# Designing a minibinder against a Ferrimicrobium DUF2493 protein

The target is a DUF2493 domain-containing protein from Ferrimicrobium.

Target sequence: MRVIVCGGRDYRNSDVIRERLTQLQAVEPMAVIVHGAAPGADLLAGHIAGTLGYRVEAYPADWARHGKAAGPIRNHEMFDAGADLVIAFPGGRGAQDMINRAEKAGVRVERIEPKPTETETGQRCE

Starting binder: SLRERVRRVLRRNFPPLPPFSFRLLVEAVASAAEEAGDDSEATLRRKAREFLEMLREAHEALQ

Predicted complex (target, then binder):
């Protein structure tokens, strides 16, 4: 089973990521976690998945070759390699692009919503 | 190569990381520098520090 994780470049809620990956591991112990090597959700999910013992595959964007198209091209490559589930953490155009691809292909998408406390904490006000 | 330069920055400026996390951080820093169009030593150090702080915050939250 191949699970793509994506989310915002400034998403830092590692507790939410750990909780979801731990739950997934209980039902899919052989799942492969696939991410785009971006800062934020990707970096944290990759790190946490590795510490939990998941197999992890990184797909860094080739900005030098493709410029601003590098993100969408990398997302296409990730999805074309196979995806059984997309878990989208809050934020990011890359996450929205991946959600759109999954919905178009009929692949299950699980959107992780910000916790009410996170929304109300004032992190957005600073 | 850019990734080799990033590895040197991480080794010289920051405490050692587990091998998996080190490789992940190398990829993230290299990708971000390429996206910014700036692979100067100062930029590599700044991004490395920023991303390492993200990982440290995650690690501290788990304790």
């Amino acid at each position: 089973m191949r699970v793509i994780v994506c989310g915002g470049r400034d998403y830092r809620n590692s507790d939410v990521i750990r909780e979801r990956l731990t739950q997934l591991q209980a039902v899919e112990p052989m799942a492969v976690i696939v991410h785009g090597a971006a800062p934020g959700a990707d970096l944290l999910a990759g790190h946490i998945a590795g510490t939990l013992g998941y197999r992890v595959e990184a797909y860094p964007a080739d900005w030098a070759r493709h410029g601003k198209a590098a993100g969408p091209i990398r997302n296409h490559e990730m999805f074309d390699a196979g995806a059984d589930l997309v878990i989208a953490f809050p934020g990011g155009r890359g996450a929205q692009d991946m959600i759109n691809r999954a919905e178009k292909a009929g692949v299950r998408v699980e959107r992780i919503e910000p916790k009410p406390t996170e929304t109300e904490t004032g992190q957005r006000c600073e | 190569s850019l990734r080799e330069r990033v590895r040197r920055v991480l080794r010289r400026n920051f405490p050692p990381l587990p091998p998996f996390s080190f490789r992940l951080l190398v990829e993230a820093v290299a990708s971000a520098a390429e996206e910014a169009g700036d692979d100067s030593e100062a930029t590599l150090r700044r991004k490395a520090r920023e991303f390492l702080e993200m990982l440290r915050e995650a690690h501290e939250a788990l304790q």

Every structure and outcome here is a computer prediction, with nothing measured in a laboratory.

## Trial 1

What happens when Leu55Ala and Leu62Thr enter the binder's third helix?

Prediction: Computed binding goes down, and the starting design remains the incumbent, the best so far. Binder Leu55 rests against target Leu43 and His47, and binder Leu62 against target Arg18. The variant cannot be placed reliably, so its contacts are unknown. Lost hydrophobic surface is a plausible cause, but neither substitution can be singled out.

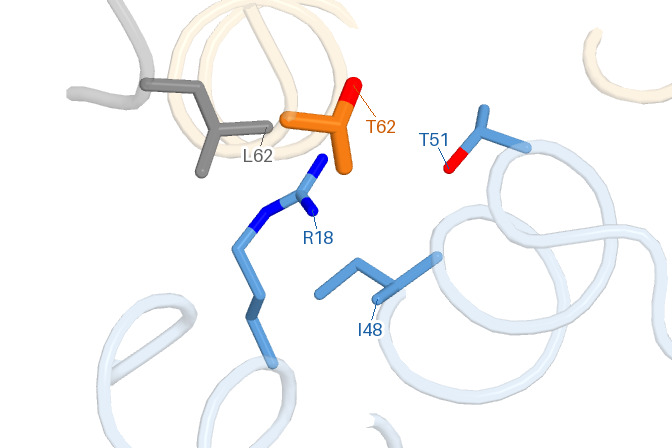
Leu62Thr, with the variant overlaid on the earlier pose, shows the old side chain in gray, the new in orange and target Arg18, Ile48 and Thr51 in blue. Throughout, dashed lines are the polar contacts of just the one model drawn; the text counts only contacts that most of the models share.

## Trial 2

How does Glu34His, in the binder's second helix, affect binding?

Prediction: Predicted affinity increases greatly, making this the incumbent. Both side chains lie against target Trp63, but glutamate also puts a negative charge near target Asp62. Histidine, mostly neutral, probably relieves that repulsion while keeping the tryptophan contact. Elsewhere, binder Ala28 now meets target Leu43, and binder Met54 meets target Leu44.

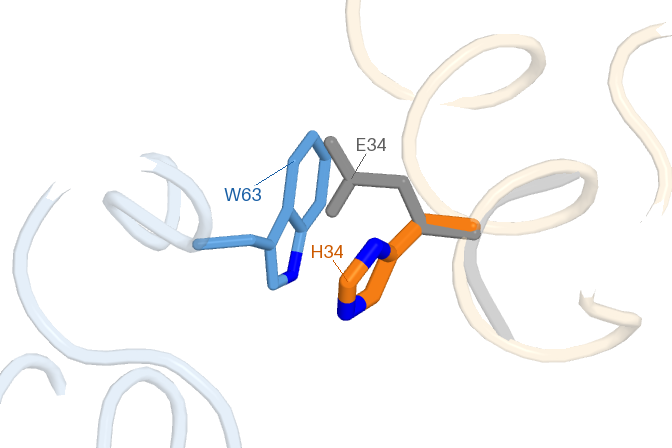
Glu34His beside target Trp63, with the old binder overlaid on the new pose.

## Trial 3

What follows from pairing Arg3Phe in the binder's first helix with Phe20Thr in its second?

Prediction: The pair underperforms the incumbent in silico by a wide margin. Binder Phe20 covers target Gly46, Gly50 and Val56, whereas threonine holds no lasting contact. Binder position 3 trades a faint contact with target Ala61 for one with Trp63, and binder Ala28 gains target Pro39. Either the lost ring or the replaced arginine could be responsible.

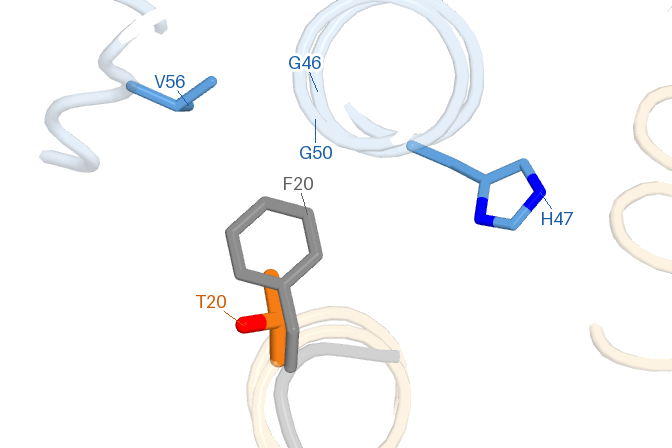
Phe20Thr with target Gly46, His47, Gly50 and Val56.

## Trial 4

What does Leu55Lys do in the binder's third helix?

Prediction: It is expected to reduce affinity sharply, and is dropped. Leucine sits against target Leu43 and His47, while the lysine variant has no dependable bound arrangement. This partly hydrophobic patch probably accommodates a charge poorly. A need for nonpolar bulk here would also fit the alanine result in trial 1.

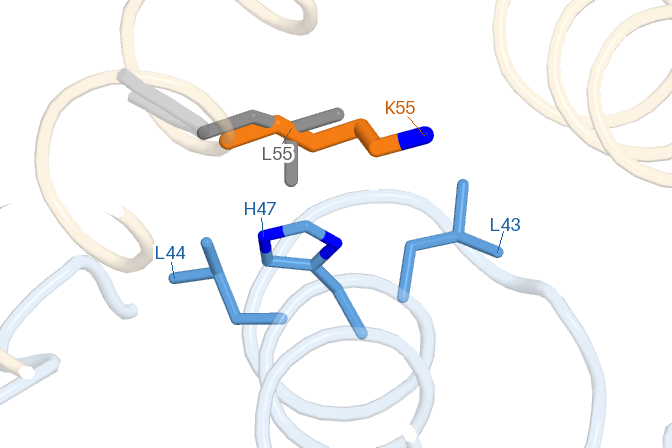
Leu55Lys with target Leu43, Leu44 and His47.

## Trial 5

How do Phe20Leu and Ala32Phe fare together in the binder's second helix?

Prediction: Computed binding goes up, and both join the incumbent. Binder Leu20 only grazes target Gly46 and Gly50, where phenylalanine covered those and Val56. At binder position 32, alanine and phenylalanine alike just brush target Pro39. These contacts do not explain the gain, and the trial does not separate the two substitutions.

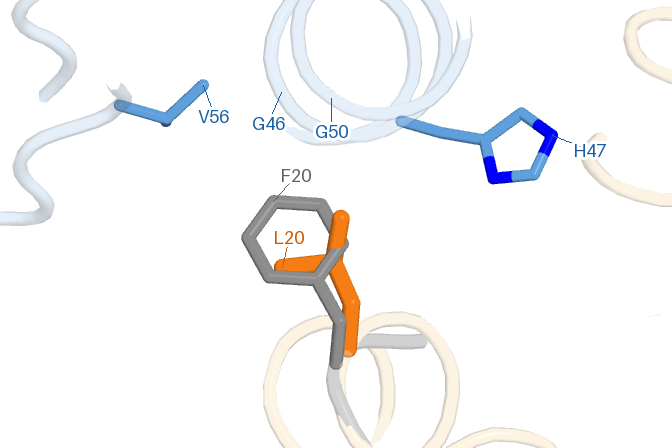
Phe20Leu with target Gly46, His47, Gly50 and Val56.

## Trial 6

What comes of reversing a charge with Glu27Arg in the binder's second helix?

Prediction: The predicted effect is strongly negative, so glutamate stays. It lies against Ala37 and Pro60 in the target's loops; with arginine, the binder's placement becomes uncertain. The longer, positive side chain may fit this spot poorly, though size and charge cannot be told apart.

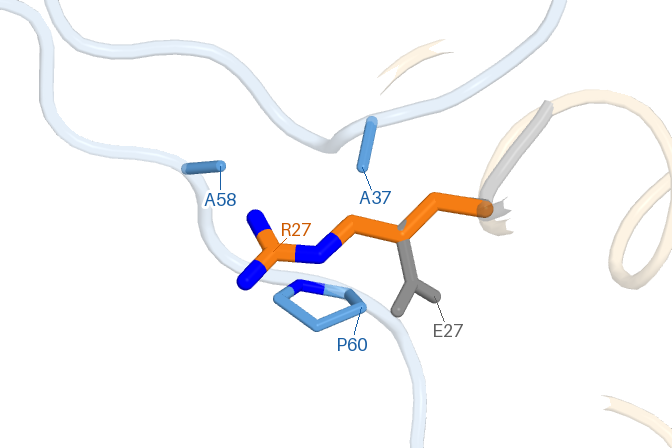
Glu27Arg near target Ala37, Ala58 and Pro60, with the variant overlaid on the earlier pose.

## Trial 7

What is the effect of Ser31Asp in the binder's second helix?

Prediction: It is expected to enhance affinity, and is carried forward. In the incumbent, serine only skims target Ala37, Ala38, Pro39 and Trp63. Aspartate settles against the last three and forms both a salt bridge and a backbone hydrogen bond with target Arg9. A short acidic side chain seems well suited to fitting among these residues while pairing with the positive arginine.

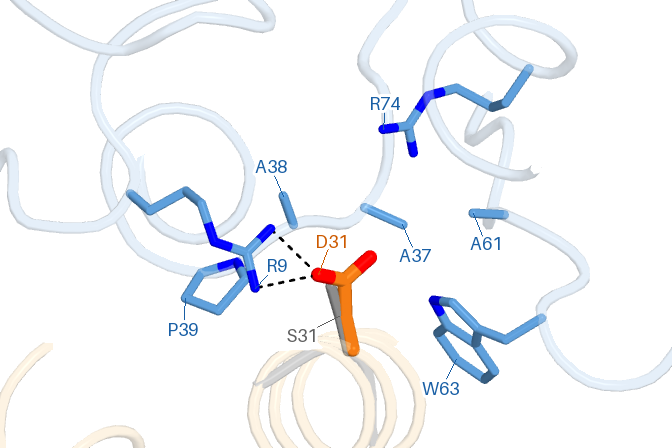
Ser31Asp with target residues including Arg9, Ala38, Pro39 and Trp63.

## Trial 8

How does the binder respond to Leu24Asn and His34Trp in its second helix?

Prediction: Predicted affinity decreases, and the incumbent stands. Binder Leu24 leans on target Gly46 and His47, while asparagine makes only glancing contacts with target His35, Leu43 and Ala58. Binder Leu20 also loses target Gly50. Binder position 34 keeps its contact with target Trp63, so lost leucine packing is the likelier cause, though this is not tested alone.

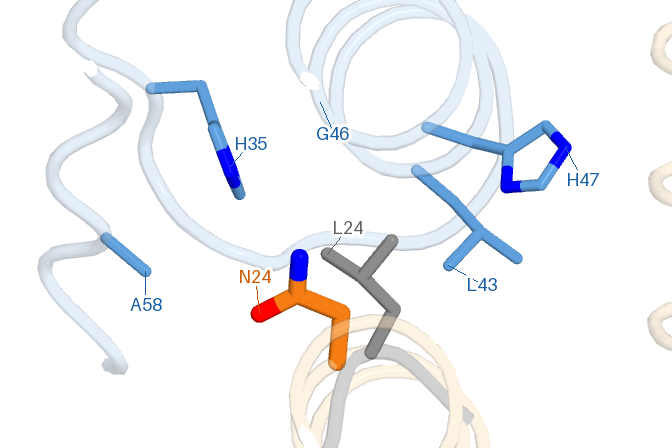
Leu24Asn with target His35, Leu43, Gly46, His47 and Ala58.

## Trial 9

What changes with Met54Lys in the binder's third helix?

Prediction: Computed binding goes down, so methionine is retained. It spans target Arg12 and Leu44, whereas lysine keeps only a faint contact with Leu44. The two side chains are similarly long and flexible, but a positive tip probably suits neither the arginine nor the hydrophobic leucine.

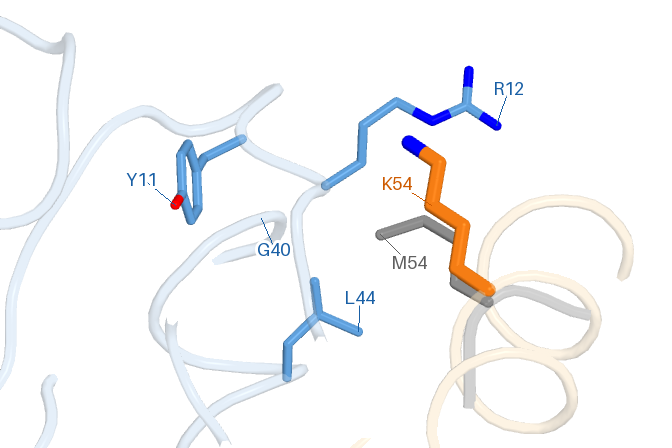
Met54Lys with target Tyr11, Arg12, Gly40 and Leu44.

## Trial 10

How does Ala28Val, in the binder's second helix, compare with the incumbent?

Prediction: It underperforms heavily in silico and is set aside. Alanine contacts target Leu43; valine adds target Ala37, Ala38 and Pro39, and binder Leu24 also reaches Leu43. However, binder Leu20 loses target Gly50, binder Glu27 loses target Ala37, and binder His59 loses its hydrogen bond to target His47. The branched side chain may act as a wedge, gaining local contacts while disturbing the wider fit.

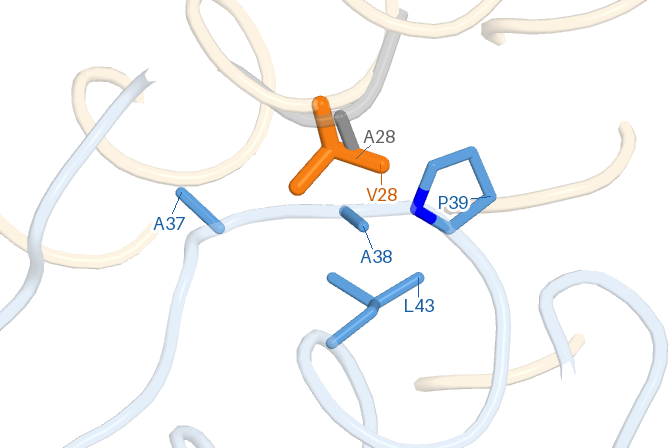
Ala28Val with target Ala37, Ala38, Pro39 and Leu43.

## Trial 11

What do Leu20Gln and Asp31Ile do together in the binder's second helix?

Prediction: Predicted affinity decreases steeply, and neither is kept. Binder Ile31 lies against target Ala37, Pro39 and Trp63 but lacks aspartate's salt bridge and hydrogen bond to target Arg9. Binder position 20 goes from resting on target Gly50 to skimming Gly46 and Gly50. Losing the charge pair probably matters more, although both substitutions may contribute.

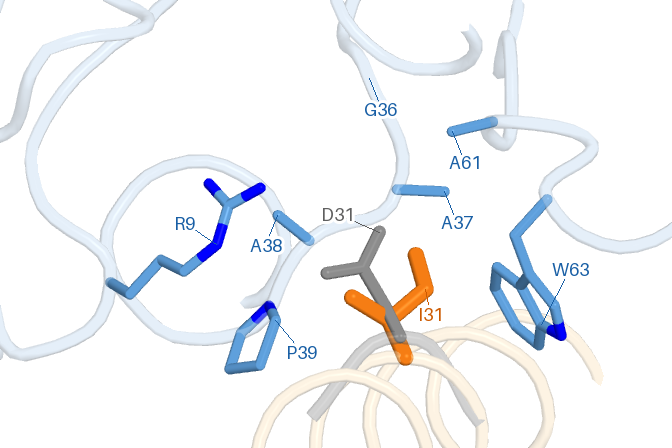
Asp31Ile with target residues including Arg9, Ala37, Pro39 and Trp63.

## Trial 12

What results from Arg3Met in the binder's first helix plus Leu62Phe in its third?

Prediction: Computed binding goes down sharply, leaving the incumbent in place. Binder Leu62 nestles among target Arg18, Ile48, Thr51 and Leu52; phenylalanine misses Leu52. Binder Met3 lacks arginine's light contacts with target Pro60 and Ala61. Binder Ala58 and His59 part from target Ile48 and His47 respectively, although binder Glu57 gains a salt bridge to target Arg12. The larger ring may displace the helix end, but Arg3Met could share the cost.

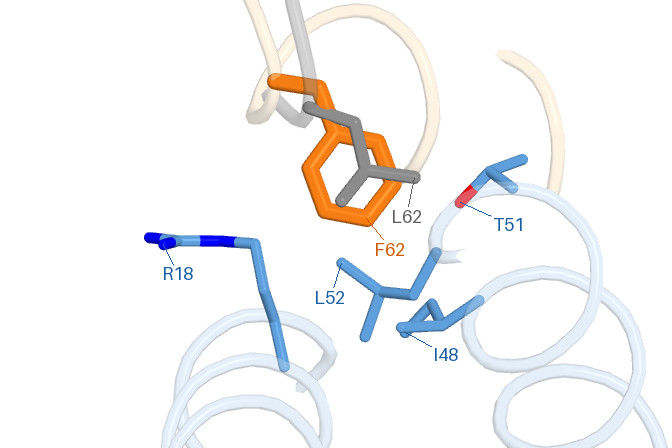
Leu62Phe with target Arg18, Ile48, Thr51 and Leu52.

## Trial 13

How does the binder fare with Asp31Trp in its second helix and Met54Gln in its third?

Prediction: The pair is expected to reduce affinity greatly, and is discarded. Binder Trp31 still touches target Arg9, Pro39 and Trp63, but without the salt bridge or hydrogen bond. Binder Gln54 keeps target Arg12 and loses Leu44. Binder Glu35, His59 and Leu62 also lose interactions. Bulk seems a poor replacement for aspartate's charge, though the more polar glutamine may matter too.

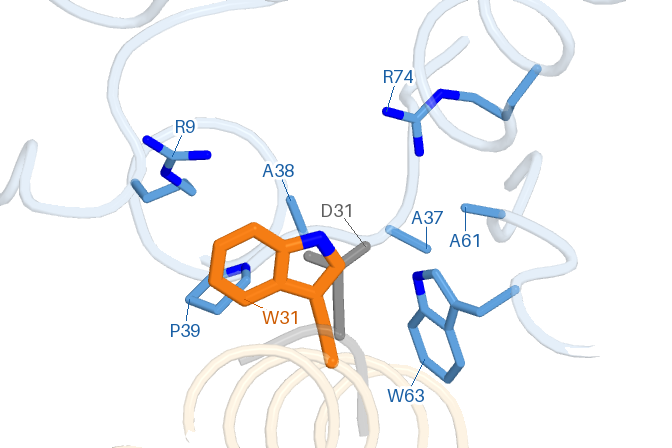
Asp31Trp with target residues including Arg9, Ala38, Pro39 and Trp63.

## Trial 14

What does Leu20Asn do in the binder's second helix?

Prediction: Predicted affinity is essentially unchanged, and the incumbent keeps leucine. Asparagine gives up the contact with target Gly50 and finds no stable replacement, while binder Leu62 loses target Leu52. Leucine's contact thus appears dispensable, hinting that the partner substitutions mattered in trials 3 and 11.

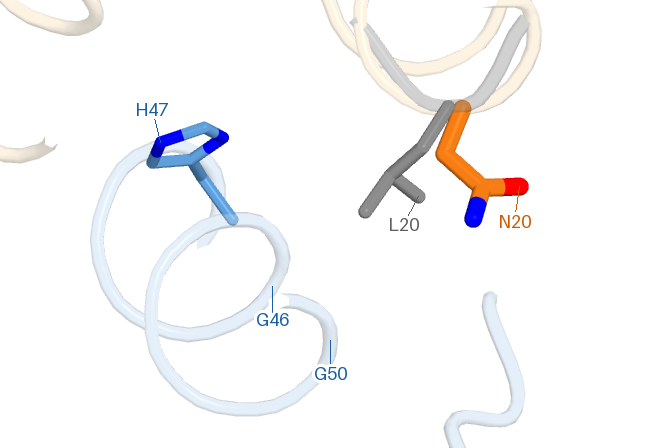
Leu20Asn with target Gly46, His47 and Gly50.

## Trial 15

What happens with Phe32Leu in the binder's second helix?

Prediction: The predicted effect is negative and large, so phenylalanine remains. Its ring only brushes target Arg9 and Pro39, and leucine actually sits more firmly on Pro39. Yet binder Asp31 loses its backbone hydrogen bond to target Arg9, and binder Leu62 loses target Leu52. That last loss came without a penalty in trial 14, so the ring may matter mainly by supporting the neighboring aspartate's geometry.

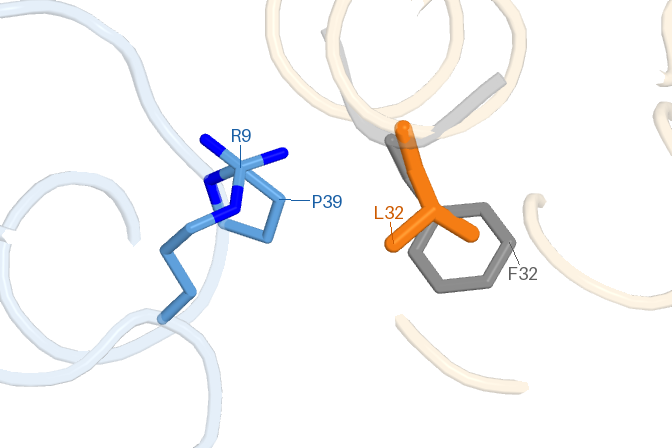
Phe32Leu with target Arg9 and Pro39.

## Trial 16

How does His59Ser, in the binder's third helix, affect the design?

Prediction: It underperforms the incumbent markedly in silico and is not adopted. Both residues hydrogen-bond to target His47, but only histidine also presses against it. Binder Leu62 additionally loses target Ile48 and Leu52. The hydrogen bond alone seems insufficient, and the ring may help seat this end of the helix.

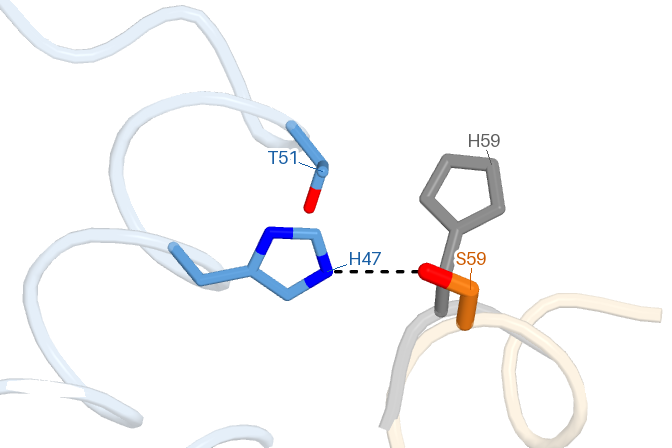
His59Ser with target His47 and Thr51.

## What this target wants from a binder

The best design overall comes from trial 7 and carries Phe20Leu, Ser31Asp, Ala32Phe and Glu34His. Its computed binding is far better than the starting design's, and its interface is predicted with confidence.

Final binder: SLRERVRRVLRRNFPPLPPLSFRLLVEAVADFAHEAGDDSEATLRRKAREFLEMLREAHEALQ

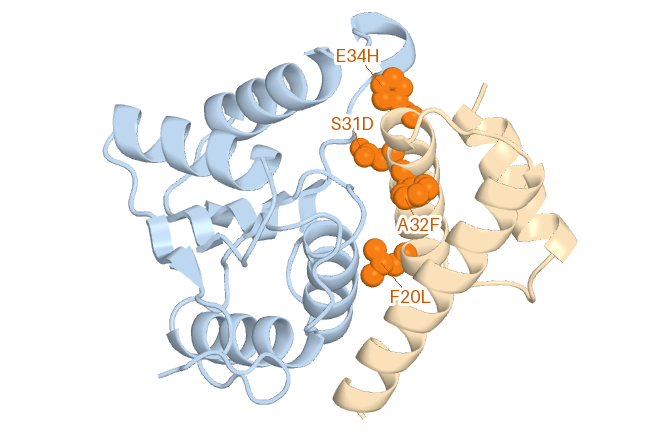
The final complex, with the target pale blue, the binder pale orange and side chains that differ from the start as orange spheres.

The binder's second and third helices carry the modelled interface. On the second, the predictions favor an acidic Asp31 that joins Glu35 in pairing with target Arg9, an aromatic Phe32 beside it, and a mostly neutral His34 against target Trp63. They also favor keeping binder Ala28 small, retaining Glu27 and, less certainly, keeping Leu24 hydrophobic. Binder position 20 accepts leucine or asparagine.

On the third helix, they favor nonpolar Met54 and Leu55 against target Leu44 and Leu43, and a His59 that offers target His47 both a ring and a hydrogen bond. Binder Leu62 appears well suited, though it is changed only in pairs, and Phe51 contacts the target but is untested.

The predictions argue against an acid near target Asp62, positive charges at binder positions 27, 54 and 55, extra bulk at 28, and removing the rings at 32 and 59.